# Redesigning a minibinder against a glyoxalase family protein

The target was a glyoxalase/bleomycin resistance/dioxygenase family protein from Oscillospiraceae.

Target sequence: MKFESPLLAVKDIAVSRRFYEEVLGLQMIVDHGRNIVLTGGLSLQQDFPEMLGLDPDSLVQCSRNAEMYFEEEDFLGFVEKLTSRGDIKLVHPMMEQPWGQRCIRFYDPDGHIIEVGEPMPLVVIRHLVSGMSPDQVSELTMCPLPIVLAARKNIMNK

Starting binder, the first template: SKEARETKQMMEDSILEMQRKAQSLAEERQRRDEDAAENGAPPSDTEEGKEHLKEDRTIDQKITHLNRLVPAVKQALKDYMPAVAEEEAANQ

The predicted pose of the binder on its target:
Amino acid sequence: MKFESPLLAVKDIAVSRRFYEEVLGLQMIVDHGRNIVLTGGLSLQQDFPEMLGLDPDSLVQCSRNAEMYFEEEDFLGFVEKLTSRGDIKLVHPMMEQPWGQRCIRFYDPDGHIIEVGEPMPLVVIRHLVSGMSPDQVSELTMCPLPIVLAARKNIMNK
Amino acid sequence: SKEARETKQMMEDSILEMQRKAQSLAEERQRRDEDAAENGAPPSDTEEGKEHLKEDRTIDQKITHLNRLVPAVKQALKDYMPAVAEEEAANQ
């Protein structure tokens, strides 16, 4: 068995395309009308129940039963942009996870949950720069100590 | 080169360490479920019950975190290995 790609059912493919392009910076790489493929192989499908011969009313929105996970290097800049739009519904505000990573969860136009978090290499660097020892950063982030020490070496060489 | 082999070994050892930690947390989570089933969990509307739920939630979150870290390091290792092979071939 080989996992290839996810597909999201959407009500309006033009609205969803714009959302993923403007909010998450993805690009459409294939356009087949009711189906498009975005950067990374994520596909959006309009009229998904109908495509399968199912009842159009069988589509469940805002199920909170799945998420798409993304990482953003300029995390605080992303959060400011996201929250300034006025049209974004958050699942929760920005928060710091028990392992020191900041994240934010919000809904797409169809109620799919999207998580955006800091890349873990930058999380490790941020805690080292704040004055935590490599052992403390390793314990917090659950990144093995040799990986944390390699990141510290790169900071000190700058 | 010696440095390339040491980096490869460090990444491989790190993957195993994270996998062992995830397994240990999964076993702890299972033991907590079995204990709650046998002895009862504190009521969820009490402070003890809220703390119990928070502890369970934290374990589940940490497992999810490690399951994202492992593939990231595996991908970094895959990207690193072709670069090492190209450098070693050029040095032969």

All structures and binding changes described here were predicted by computation, not observed in experiments.

## T58→I, P71→A and V73→Y

This mutant was predicted to enhance affinity, and it became the template. In the binder's second helix, V73 had only grazed target I147, whereas the larger tyrosine rested against it, plausibly burying more nonpolar surface. I58 kept threonine's contact with target P98. Position 71 had no steady target contact, though removing a proline may have stabilized the helix. Any of these changes could have contributed.

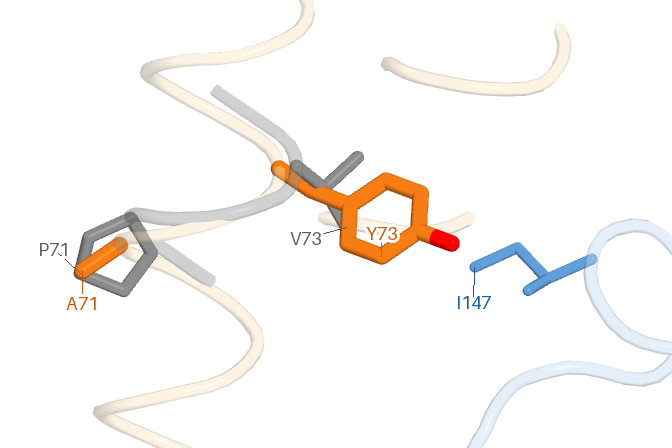
V73→Y and P71→A with target I147, showing old side chains in gray, new ones in orange and target residues in blue. These views use one predicted model apiece and draw its polar contacts as dashes; the text follows the consensus of the predictions, so the two can differ.

## M10→H, E17→T and K62→I

Introducing these changes decreased predicted affinity, so the template was kept. In the binder's first helix, M10 had lain against target P146 and E17 against target P144. Neither replacement held a steady contact, while I62 still met target W99 and M142. Uncovering the proline rings was a likely cost.

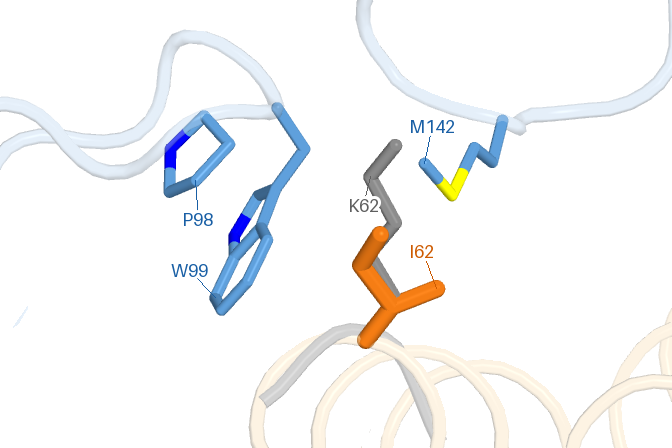
K62→I with target P98, W99 and M142.

## L66→A and R68→E

Taken together, these changes appeared to disfavor binding in the model and were dropped. Binder R68 had formed salt bridges with target E67 and E115 and leaned on target Y69. Glutamate lost these contacts and was probably repelled by the acidic pair. The short A66 also scarcely reached target M142, although binder L69 now met that residue.

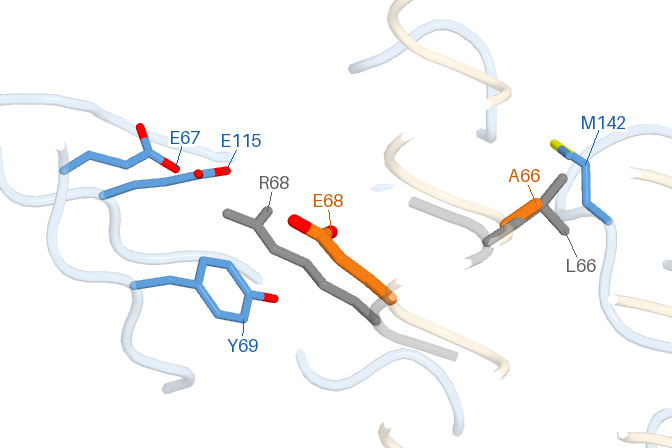
R68→E and L66→A with target E67, Y69, E115 and M142.

## Q61→E and K78→E

Against the template, this mutant's computed binding was about equivalent, and it was not adopted. Binder E61, similar in shape to glutamine, stayed against target W99, suggesting that this contact did not need the amide. Position 78, farther along the second helix, had no steady target contact with either charge.

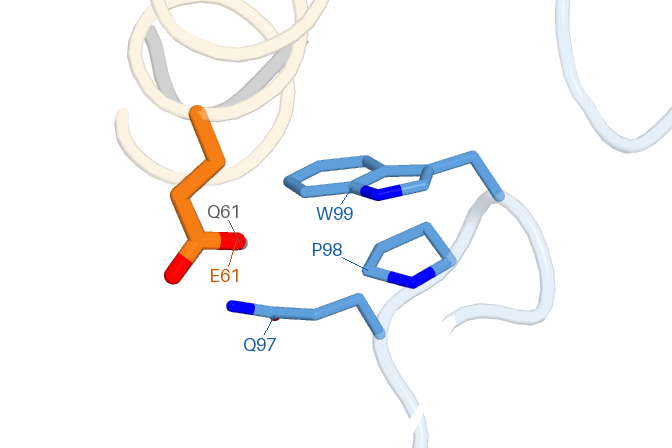
Q61→E with target Q97, P98 and W99.

## H65→Y and L69→K

The model expected binding to fall, and the template stood. Binder H65 had nestled among target W99, M120 and M142, hydrogen bonding to W99 and the backbone of target T141. Tyrosine kept all of this except the bond to W99. K69 retained leucine's contact with target M120 but lost C143, and binder S14 lost target I147. The missing hydrogen bond or the new charge in nonpolar surroundings may have hurt.

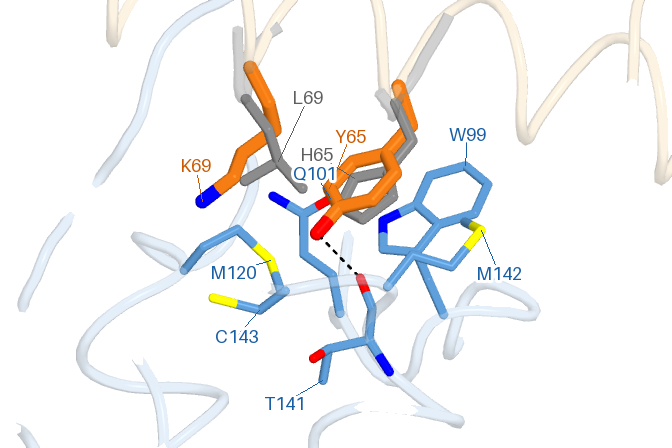
H65→Y and L69→K with target W99, M120, T141, M142 and C143.

## D56→N

D56→N was roughly binding-neutral in the prediction and was not kept. Neither aspartate nor asparagine at this second-helix position steadily touched the target, which probably explains why removing the charge mattered little.

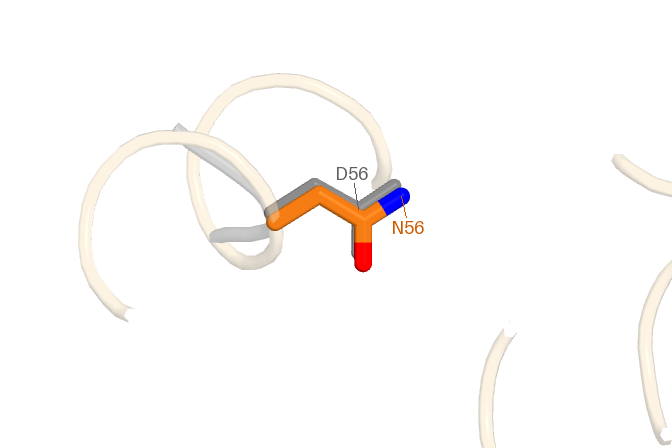
D56→N, with no target residue close enough to be drawn.

## H65→M and L66→W

In the modelled complex, this pair sharply reduced affinity and was discarded. Methionine kept histidine's nonpolar contacts and added target Q101, but lost the hydrogen bonds to target W99 and T141. W66 still met target M142, yet binder K21 lost M142 and binder L69 lost target C143. The bulky ring may have crowded its neighbors, compounding the loss of polar anchoring.

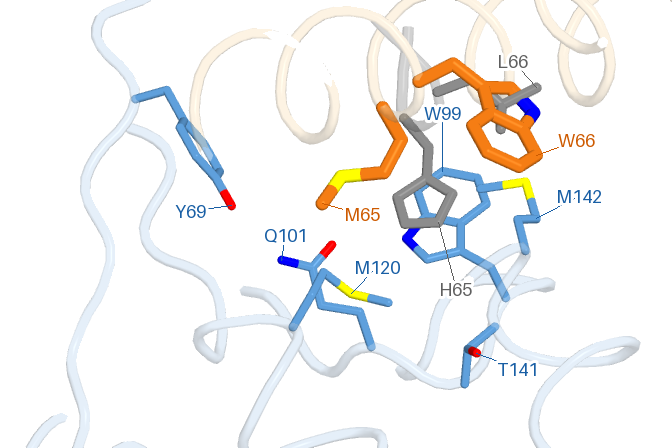
H65→M and L66→W with target W99, Q101, M120, T141 and M142.

## M10→L, K62→L and L69→V

Putting these changes into the binder lowered its computed affinity, leaving the template in place. L10 kept target P146 and added I147, and L62 preserved lysine's contacts. However, V69 lost target C143 and only skimmed M120, while binder H65 lost target M142. Valine was possibly too short to fill leucine's space.

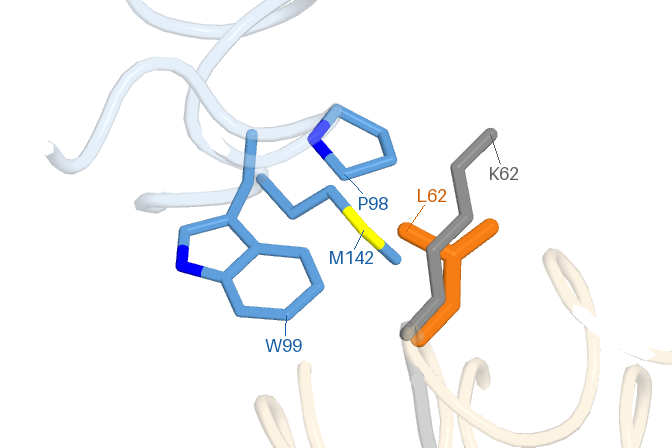
K62→L with target P98, W99 and M142.

## L16→A

On its own, L16→A appeared binding-neutral in the model and was not carried forward. This first-helix position had no stable target contact before or after, so trimming it presumably took nothing from the interface.

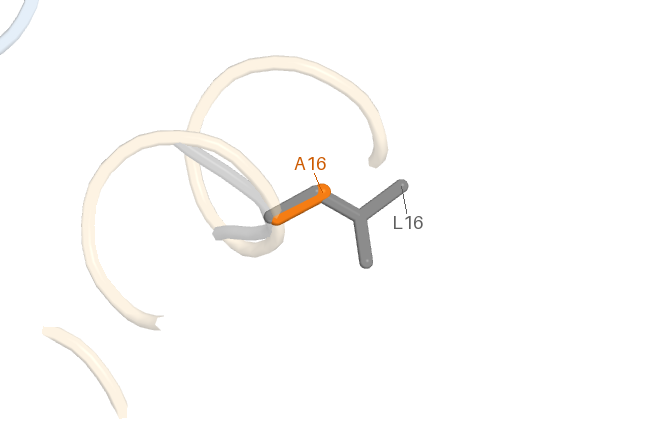
L16→A, with no target residue near enough to show.

## Q61→H and R68→F

Compared with the template, this mutant was predicted to bind far more weakly, and it was rejected. H61 remained against target W99 and F68 against target Y69, but the salt bridges to target E67 and E115 vanished. A nonpolar ring beside unpaired carboxylates seemed the likelier problem, though H61 may have contributed.

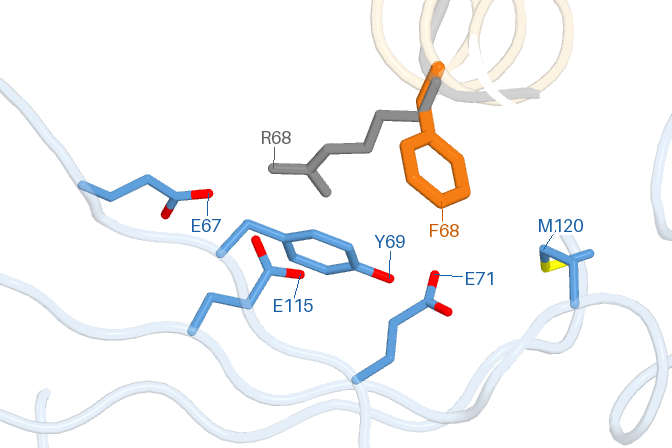
R68→F with target E67, Y69, E71, E115 and M120.

## R68→M

For R68→M, binding was expected to fall, and the template kept its arginine. Methionine lay along target Y69 but could not pair with target E67 or E115. This single change suggested that arginine's charged tip was valuable, despite sitting near the target's positive R105.

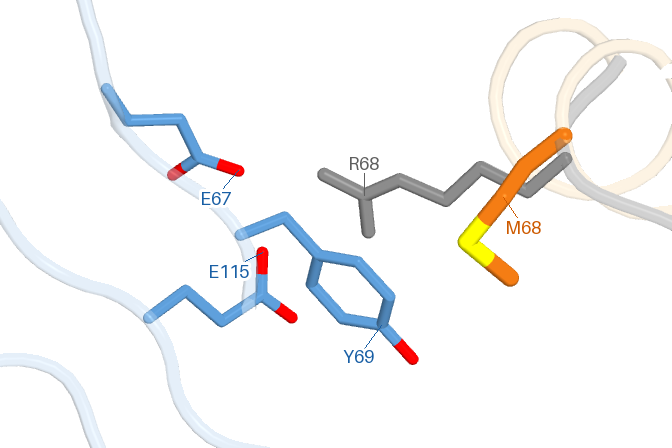
R68→M with target E67, Y69 and E115.

## S14→A, L66→Q and R68→L

This combination was a predicted loss for binding and was set aside. A14 kept serine's contacts with target P144 and I147, and Q66 stayed against target M142, adding a hydrogen bond to its backbone. L68, however, had no steady partner, and binder L69 lost target C143. The missing salt bridges probably outweighed the new bond.

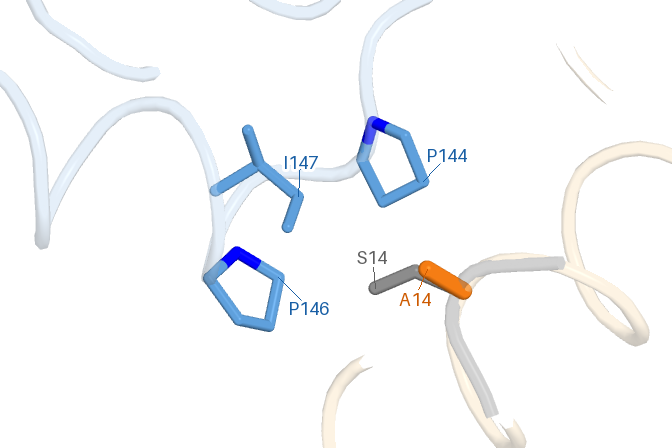
S14→A with target P144, P146 and I147.

## M18→V

M18→V was an affinity-enhancing change in the model, and this mutant became the template. Valine preserved methionine's contact from the first helix to target P144, and binder Y73 now reached that proline too. The smaller side chain may have made room for the tyrosine, an example of how a change can act through a neighbor.

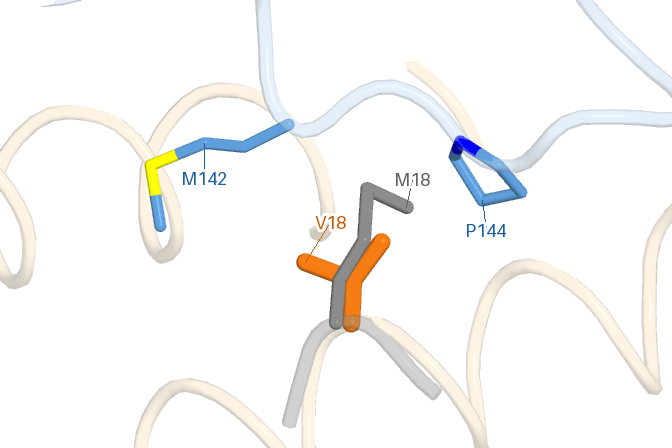
M18→V with target M142 and P144.

## M10→F, S14→A and K21→R

Introducing these first-helix changes left predicted affinity about unchanged, so the template stayed. F10 kept target P146 and, along with binder M11, gained target I147. A14 still met target P144 and I147, and R21 still met target M142. The added contacts brought no clear benefit, for reasons the structure left open.

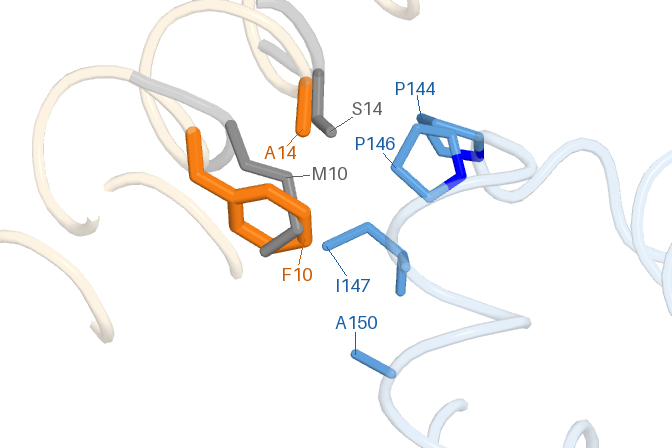
M10→F and S14→A with target P144, P146, I147 and A150.

## K21→M and P82→A

Together, these changes appeared to favor modelled binding, and both entered the template. The contacts did not readily explain this: M21 only brushed target M142, where lysine had made fuller contact, and position 82 had no steady target partner. Binder M10 did gain target I147, and replacing proline may have steadied the second helix, but neither change was tested alone.

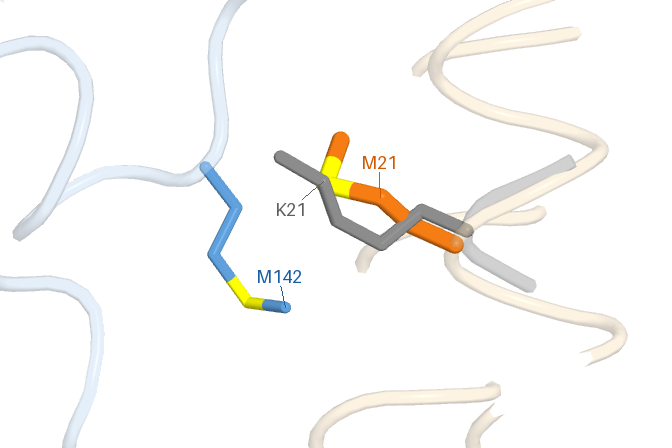
K21→M with target M142.

## L66→K and R68→Q

Relative to the template, computed binding was far weaker, and both changes were dropped. Q68 lost the salt bridges to target E67 and E115 and hardly reached Y69, while K66 largely withdrew from target M142. Binder M10 also lost target I147, and binder K62 lost target W99. Weakening charge pairing and nonpolar contact together could explain so large a fall.

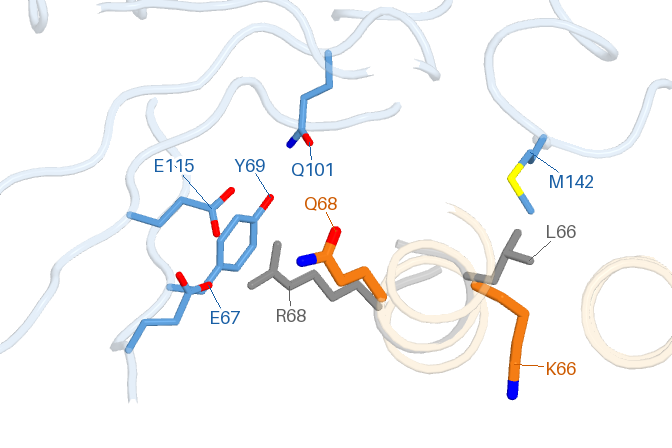
R68→Q and L66→K with target E67, Y69, Q101, E115 and M142.

## S14→K and L66→I

The model expected binding to fall steeply, so the template was retained. K14 still met target P144 and I147, and I66 still met target M142, but binder M10 lost target P146 and I147. A long, charged lysine in serine's small space may have pushed the first helix away, although isoleucine's different branching could also have mattered.

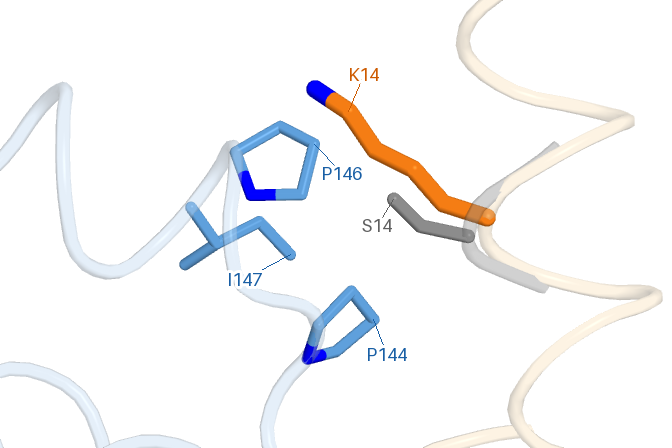
S14→K with target P144, P146 and I147.

## K62→M and Y73→F

This pair was a loss for predicted binding and was not adopted. M62 still rested against target W99 and M142, and F73 against target P144 and I147, so the contacts did not explain the result. Lysine's charge or tyrosine's hydroxyl may have helped in subtler ways.

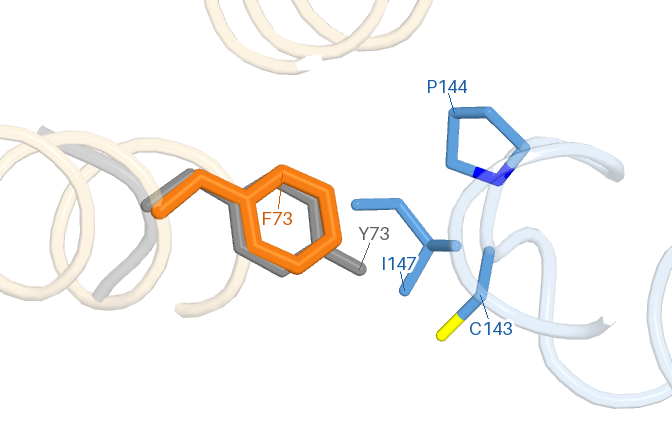
Y73→F with target C143, P144 and I147.

## The resulting design

The best design carried M18→V, K21→M, T58→I, P71→A, V73→Y and P82→A. It was predicted to bind far better than the starting binder, with a confidently modelled interface.

Final sequence: SKEARETKQMMEDSILEVQRMAQSLAEERQRRDEDAAENGAPPSDTEEGKEHLKEDRIIDQKITHLNRLVAAYKQALKDYMAAVAEEEAANQ

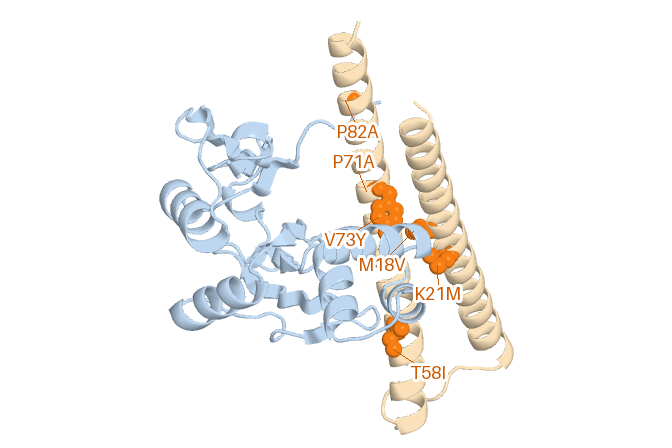
The final complex, with the target pale blue, the binder pale orange and side chains that differ from the start as orange spheres.

## What this target wants from a binder

The predictions favored polar anchors amid closely fitted nonpolar contacts. The anchors were binder R68, paired with target E67 and E115, and binder H65, hydrogen bonded to target W99 and the T141 backbone. Every mutant replacing either fared worse, though only R68 was changed alone.

Around them, the model preferred leucines at binder positions 66 and 69 to cover target M120, M142 and C143. Binder I58, Q61 and K62 lined target P98 and W99, with glutamate tolerated at 61, while every mutant lacking K62 did worse. Against target P144, P146 and I147, the favored binder offered a sizeable nonpolar residue at 10, a small one at 14, glutamate at 17, compact valine at 18 and tyrosine at 73. Removing second-helix prolines also accompanied gains. Most of these preferences were inferred from combined changes.

The predictions argued against a neutral or acidic residue at 68, lost hydrogen bonds at 65, lysine at 14, 66 or 69, and side chains too short or too bulky for the leucine sites.